A nanobody against a stress-response A/B barrel protein

The starting design was a nanobody of 116 residues that the modelling could not place on its target with any confidence. The target was a stress-response A/B barrel domain-containing protein from Bacteroidota, possibly a single domain of a larger chain. All structures and binding effects described here were calculated, and none was measured in a laboratory.

Target sequence: MIKHIVIWKFHESANGKTKAENIAEAVKRLLAMEGRIPGLLKIECGENITFNEAYWDLALYTEFDTENSLRIYETHPVHEEVKKCLALVRDKRVALDYMV

Starting nanobody sequence: QVQLVESGGGLVRTGGSLRLSCAASGSLSGDYVYKWYRQAPGLQREWIATIDTEDNTGYASSVEGRFTGSRENEETVYLYLNNLEPEDTAVYYCEVVDDDTQEEYWGQGTQVTVSS

Computed backbone of the complex, before any changes:
């Protein structure tokens, strides 16, 4: 079981939309990947609930059956479309992959 | 390993225009996302524009309609500043993000000063 976690920080505004609007669109697009990528077993997406500027804005939690499934996900057309959308509105991204 | 140099800043009157350039050098290994920021004295750094790997652009509300970003090639991007106001006075910074590695590189900035 492979766990893939991503955390983003968003710009205060981008493309005529607020941070909150851009986060909502990102959540919609990220969750829409469910059932469309082979080996993606679980997807969970959550907004930060702590009001502190040191905290980032959005977390993605995903599970994959194999490491190969994670590598396929990274270049899958469904994922690439979401990645392009996020690139214009996100400020920073960090990620962690681990096995259990 | 990547160096960025901004240029094109200067003194301009209210209503004037400038073109800023960002030139990247070093070991660039693919397509890059370029971003423009600015920082006025005593204020936090403000993101103002992104130019993605396919030349799509995004802008902060504070500059949308007045500023235009463009990519000339993989190593050079511009920011066109139009209808400048005194509130646009700041040091303007370029950042490049390697789309594959997520590594970030920053320039030293170029000063823009808008007089009344």
């Amino acid at each position: 079981m492979i766990k893939h976690i991503v955390i983003w920080k968003f710009h205060e505004s981008a493309n005529g939309k607020t941070k909150a609007e851009n986060i909502a669109e990102a959540v919609k697009r990220l969750l829409a990947m469910e059932g469309r990528i082979p080996g993606l077993l679980k997807i969970e997406c959550g907004e930060n609930i702590t009001f502190n500027e040191a905290y980032w804005d959005l977390a993605l939690y995903t599970e994959f059956d194999t490491e190969n499934s994670l590598r396929i996900y990274e270049t899958h057309p469904v994922h690439e479309e979401v990645k392009k959308c996020l690139a214009l509105v996100r400020d920073k991204r960090v990620a962690l992959d681990y096995m259990v | 390993q990547v160096q960025l140099v901004e240029s094109g800043g200067g003194l301009v009157r209210t209503g004037g225009s400038l073109r800023l350039s960002c030139a990247a050098s070093g070991s660039l290994s693919g397509d890059y996302v370029y971003k423009w920021y600015r920082q006025a004295p005593g204020l936090q750094r403000e993101w103002i524009a992104t130019i993605d790997t396919e030349d799509n652009t995004g802008y902060a509300s504070s500059v949308e309609g007045r500023f235009t970003g463009s990519r000339e090639n993989e190593e050079t991007v511009y920011l066109y500043l139009n209808n400048l106001e005194p509130e646009d006075t700041a040091v303007y910074y370029c950042e490049v993000v390697d789309d594959d590695t997520q590594e970030e590189y920053w320039g030293q900035g170029t000063q823009v000063t808008v007089s009344s």

Residues were numbered sequentially along each chain, without an antibody numbering scheme. Each variant was made from the best design so far and compared with it. Mutations were always in the nanobody, whose three variable loops are called CDR1, CDR2 and CDR3.

The first variant combined E to N at position 54, in CDR2, with E to W at position 95, in CDR3, and was predicted to bind worse. It removed two negative charges and added a bulky aromatic ring. Neither it nor its parent had a reliable placement, so the loss could not be traced to a contact or to either mutation.

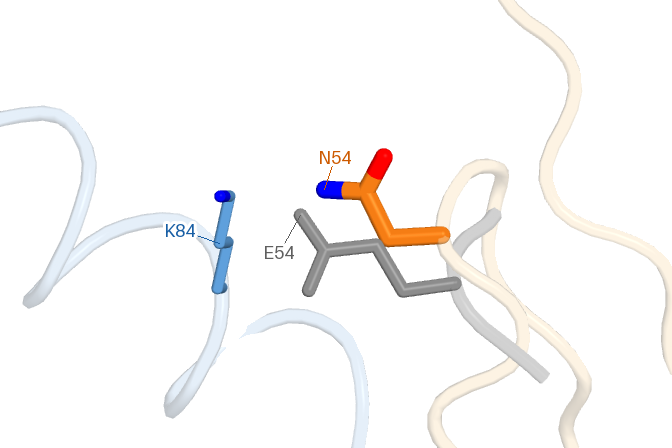
E to N at position 54 beside target K84, with the old side chain in gray, the new one in orange and target residues in blue. Dashes in these pictures mark polar contacts in a single prediction; the text counts only contacts that most of the models share.

With G to N at position 58, in CDR2, predicted affinity fell. Glycine fits tight spaces and permits backbone shapes that other residues resist, and either property may have mattered. The binding mode remained too uncertain to say.

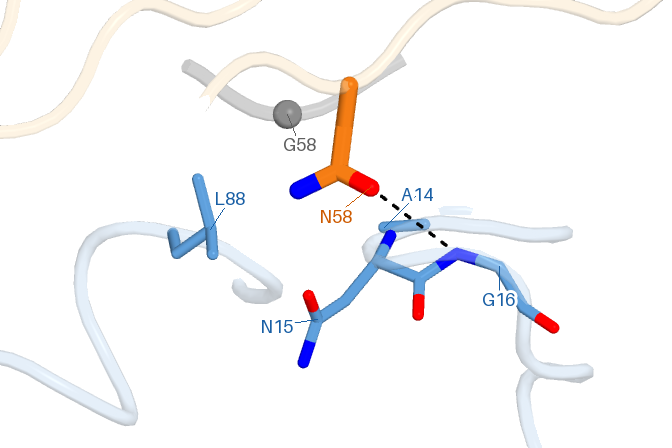
G to N at position 58, with target A14, N15, G16 and L88.

Two CDR3 mutations, E to Y at position 95 and V to A at position 97, left predicted binding about the same. One traded a charge for an aromatic ring and the other trimmed a hydrophobic side chain. No dependable pose emerged, and the pair was not kept.

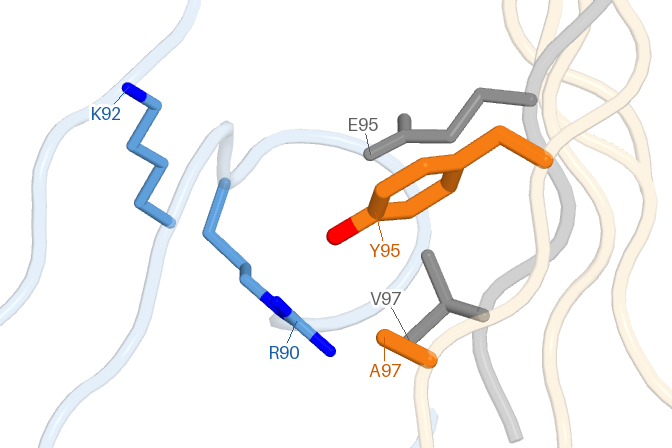
E to Y at position 95 and V to A at position 97, with target R90 and K92.

T to D at position 57 made no real difference to predicted affinity. The added negative charge in CDR2 did not settle the nanobody onto the target, and the threonine stayed.

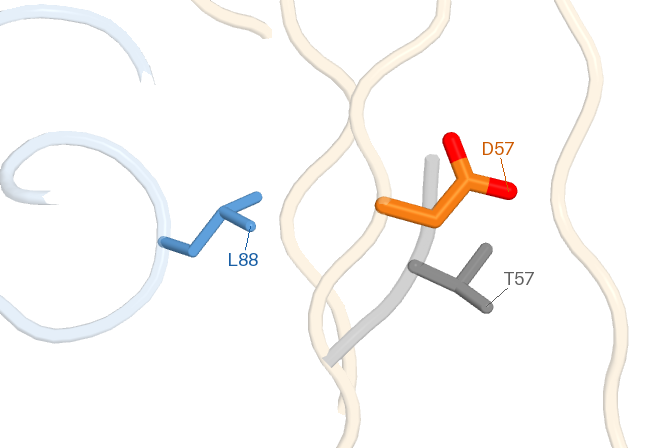
T to D at position 57, with target L88.

For E to G at position 54, predicted binding was also unchanged. Removing the whole side chain cost nothing evident, although a design without a defined pose could reveal little about what this glutamate might offer. The starting design remained the best so far.

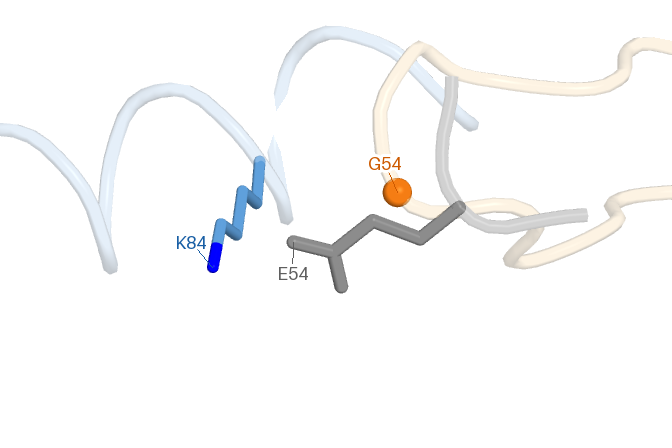
E to G at position 54, with target K84.

A variant with T to Q at position 57 and G to Q at position 58 was disfavored by the calculation. Its placement was again unresolved. Both variants that replaced G58 had now fared worse, which suggested a preference for glycine there, though the neighboring mutation could have contributed this time.

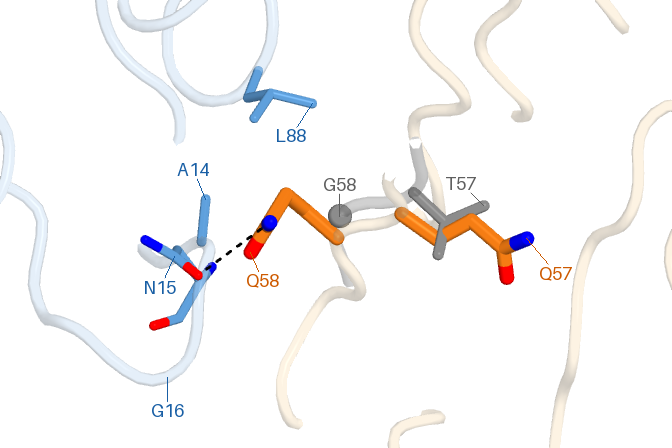
T to Q at position 57 and G to Q at position 58, with target A14, N15, G16 and L88.

The variant carrying T to L at position 50, in CDR2, was expected to be a weaker binder. Leucine is larger than threonine and lacks its hydroxyl, but there were no trustworthy contacts to show whether either difference was responsible.

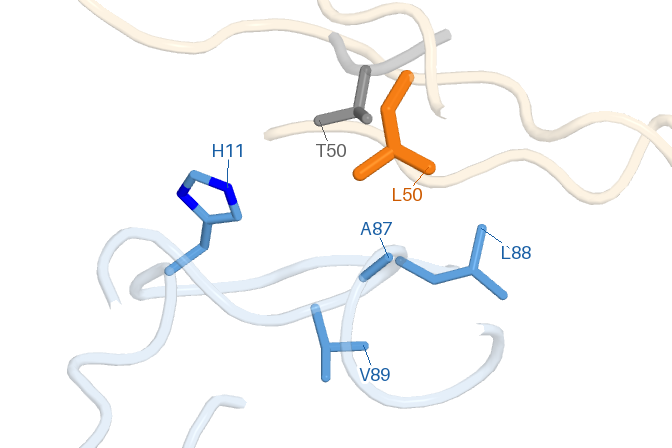
T to L at position 50, with target H11, A87, L88 and V89.

Q to Y at position 102, in CDR3, was predicted to bind better, and the nanobody now took up a defined pose. The tyrosine lay against target R90 and R93. An aromatic ring offers a broad surface to arginine's flat, positively charged end and its aliphatic stem, which plausibly helped anchor the loop. In this pose, nanobody D52 touched target L88, while nanobody E54, E95 and D99 formed salt bridges with target K84, K92 and K83, respectively. This variant became the best design so far.

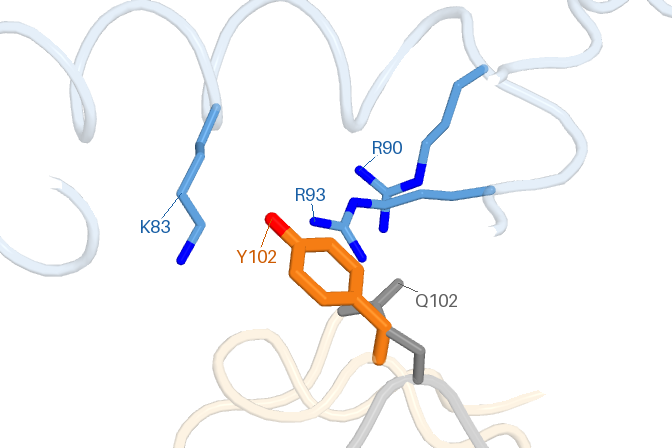
Q to Y at position 102, with target K83, R90 and R93.

Pairing D to V at position 52, in CDR2, with E to D at position 95 left predicted affinity essentially level. Valine touched target L88 as aspartate had, but the shorter acid at position 95 no longer reached target K92. Nanobody E54 lost its hold on target K84, and nanobody D31 approached the similarly charged target E80. On the other hand, nanobody N56 gained contact with L88, and nanobody K35 moved away from the positive target R90. These shifts may have offset one another, and neither mutation was retained.

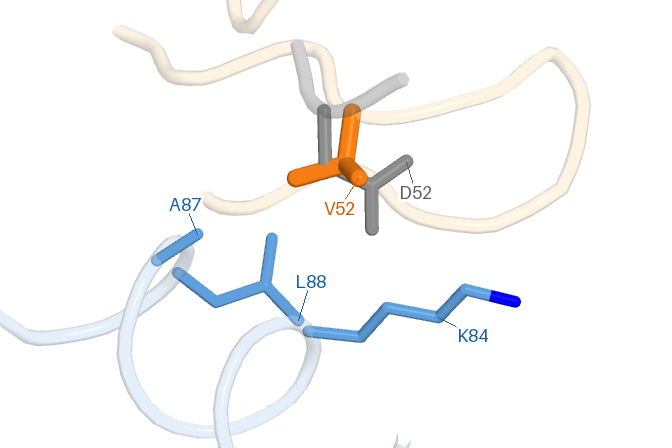
D to V at position 52, with target K84, A87 and L88.

On its own, D to T at position 52 produced no appreciable change in predicted binding. Threonine also rested against target L88, suggesting that this contact needed a compact side chain more than a charge. The unfavorable approach of nanobody K35 to target R90 disappeared, but so did the salt bridge from nanobody D99 to target K83. The aspartate was kept.

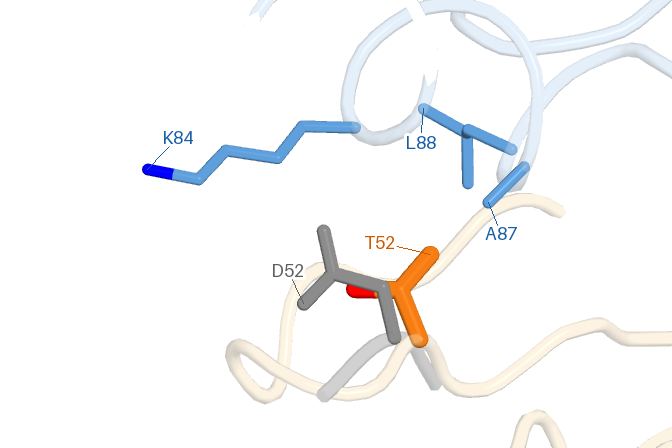
D to T at position 52, with target K84, A87 and L88.

Predicted affinity rose with V to L at position 33, in CDR1, and Y to I at position 59, in CDR2. Valine had only grazed target A87, whereas the longer leucine settled against it, a good match for alanine's small nonpolar surface. Position 59 kept its backbone-to-backbone hydrogen bond with target N15 and gained further backbone bonding to that residue. The backbones of nanobody T57 and S61 also formed hydrogen bonds to target N15 and S13, respectively, although nanobody D31 came near the negative target E80. Better nonpolar contact and a closer fit along the target loop could both have helped. The two mutations were carried forward together in the new best design so far.

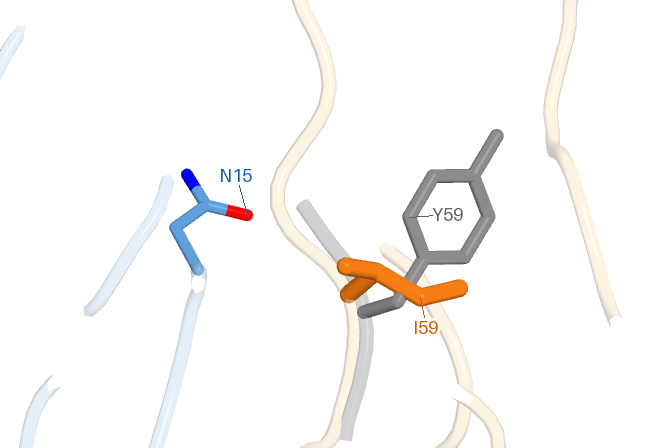
Y to I at position 59, with target N15.

The combination of D to N at position 55, in CDR2, and D to E at position 99, in CDR3, was favored by the calculation. Position 55 made no lasting contact with the target in either form. Like the aspartate it replaced, E99 formed a salt bridge with target R90 and a backbone hydrogen bond to target K83, though it no longer packed against K83. The contacts therefore did not explain the gain, and neither mutation could be credited alone. This variant took over as the best design so far.

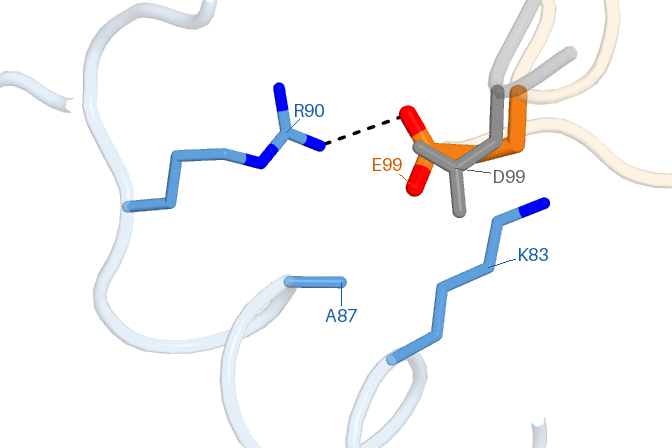
D to E at position 99, with target K83, A87 and R90.

With T to V at position 50, predicted binding held steady. Valine has nearly the shape of threonine and preserved the contact with target L88, although nanobody W47 lost its hydrogen bond to target H11 and nanobody D52 lost touch with L88. The earlier leucine result hinted that size mattered more here than the hydroxyl, but it came from a design without a clear pose. Threonine was retained.

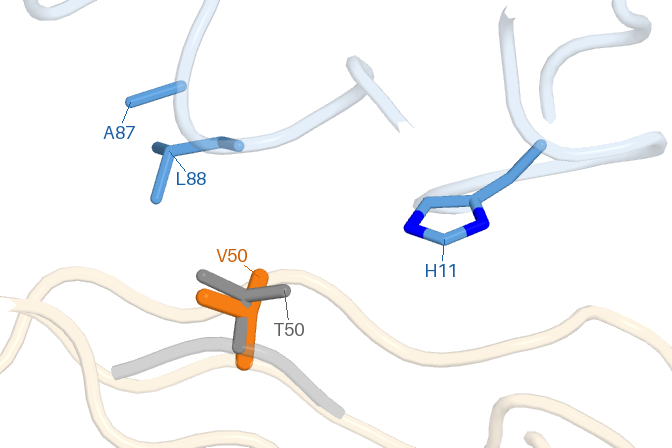
T to V at position 50, with target H11, A87 and L88.

E to D at position 54 together with Y to R at position 102 reduced predicted binding. The shorter acid still formed the salt bridge with target K84. Tyrosine, however, had both stacked against target R93 and hydrogen-bonded to it, and arginine replaced those interactions with a nearby positive charge. Hydrogen bonds from nanobody K35 to the backbone of target R90, and from the backbone of nanobody E99 to target K83, were also lost. Repulsion at position 102 was the likelier cause, though it was not tested alone.

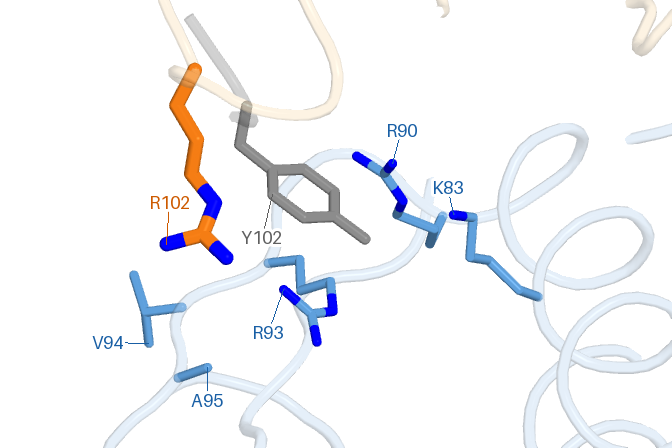
Y to R at position 102, with target K83, R90, R93, V94 and A95.

A variant with L to D at position 33 and D to K at position 52 was expected to be a far weaker binder. The parent residues had rested on target A87 and L88, respectively, and the variant no longer had a credible pose at all. Aspartate would be costly to bury against alanine, and lysine would bring positive charge toward a helix already bearing K83 and K84. Either could have disrupted the interface.

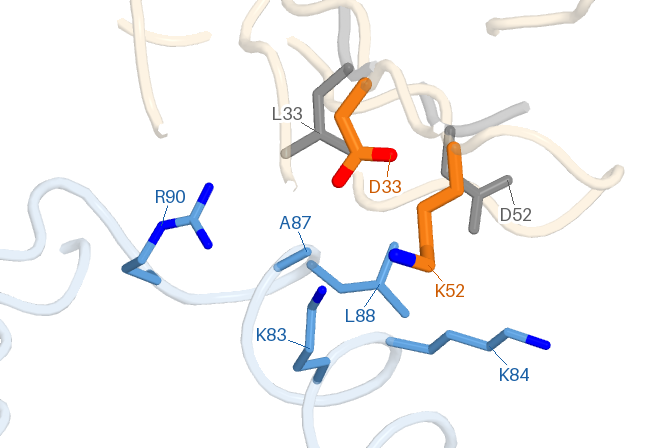
L to D at position 33 and D to K at position 52, with target K83, K84, A87, L88 and R90.

K to R at position 35, in CDR1, had no clear effect on predicted affinity. Both side chains donated hydrogen bonds to the backbone of target R90 and D91, and both sat near the positive charge of R90. Arginine apparently reproduced the benefit and the drawback alike, so lysine stayed.

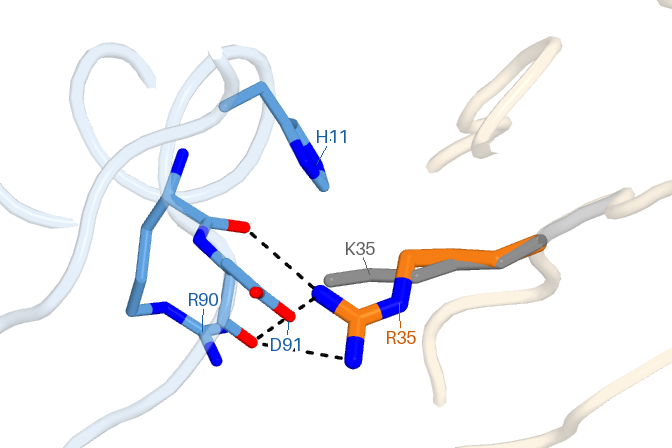
K to R at position 35, with target H11, R90 and D91.

Predicted affinity fell for D to Y at position 52 combined with Y to L at position 102. The large ring at position 52 lay against target K84 and A87 instead of L88, and the salt bridge from nanobody E54 to K84 disappeared. Leucine at position 102 still touched target R93 but could not hydrogen-bond to it, and nanobody E99 lost its backbone bond to target K83. Crowding in CDR2 and a poorer grip on R93 were both plausible causes.

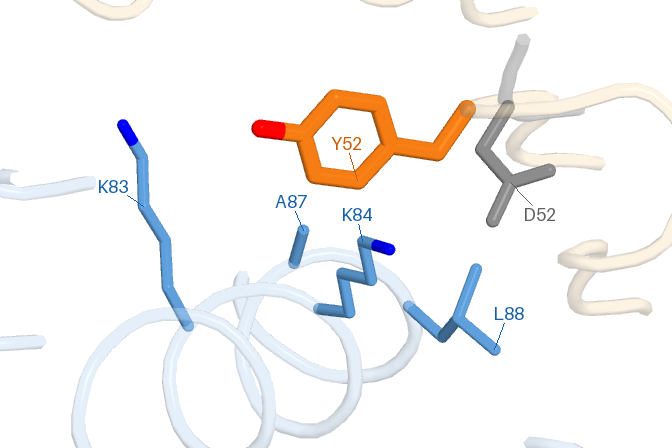
D to Y at position 52, with target K83, K84, A87 and L88.

E to K at position 99 was predicted to bind worse. The backbone hydrogen bond to target K83 survived, but the salt bridge with target R90 was gone and the new positive charge sat near K83. As the only mutation in the variant, it gave direct support to the inference that this basic patch preferred an acid.

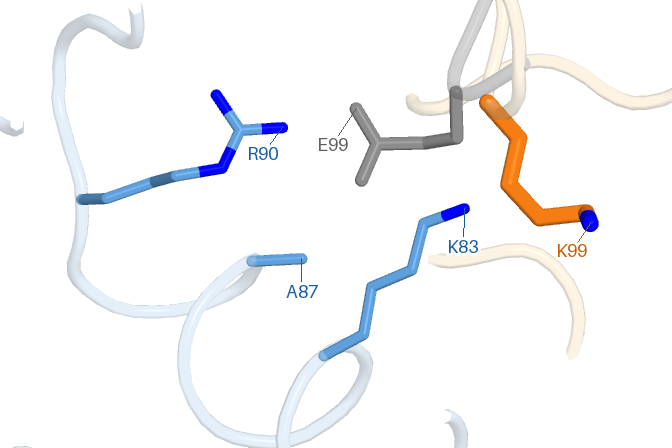
E to K at position 99, with target K83, A87 and R90.

The best design overall was the one reached with the mutations at positions 55 and 99. It carried L33, N55, I59, E99 and Y102 in place of the starting residues and was predicted to bind far better than the starting design, with an interface modelled at moderate confidence.

Final nanobody sequence: QVQLVESGGGLVRTGGSLRLSCAASGSLSGDYLYKWYRQAPGLQREWIATIDTENNTGIASSVEGRFTGSRENEETVYLYLNNLEPEDTAVYYCEVVDEDTYEEYWGQGTQVTVSS

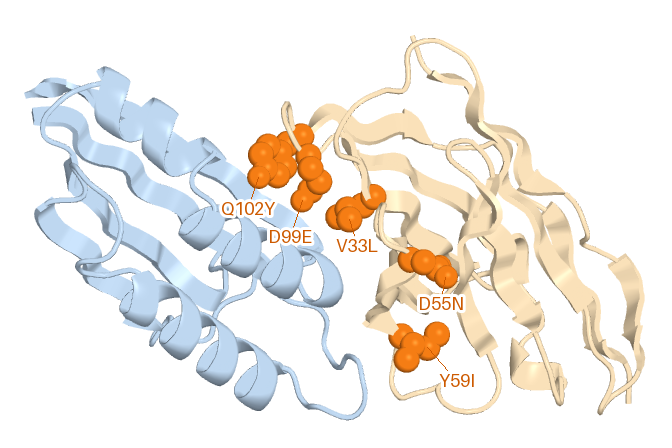
The final complex, with the target in pale blue, the nanobody in pale orange and side chains that differ from the start as orange spheres.

The predictions favored a binder that met the target's basic residues with aromatic and acidic side chains. The clearest evidence was for tyrosine at position 102, against target R93, and an acid at position 99, paired with target R90. Nanobody E54 supplied another salt bridge, to target K84, which aspartate could also make. Lysine or arginine at position 35 bonded to the backbone of target R90 and D91.

At the nonpolar patch formed by target A87 and L88, the calculations favored leucine at position 33 and accepted compact residues at positions 50 and 52, with nanobody N56 adding contact. The target loop from H11 to G16 was held largely through backbone hydrogen bonds involving nanobody T57, I59 and S61, supported by the framework side chains of W47, S61 and E64.

The predictions argued against positive charge at position 99. More tentatively, because the evidence came from paired mutations or uncertain poses, they disfavored replacing Y102 or G58, placing a charge at position 33, and putting long or bulky side chains at positions 50 and 52.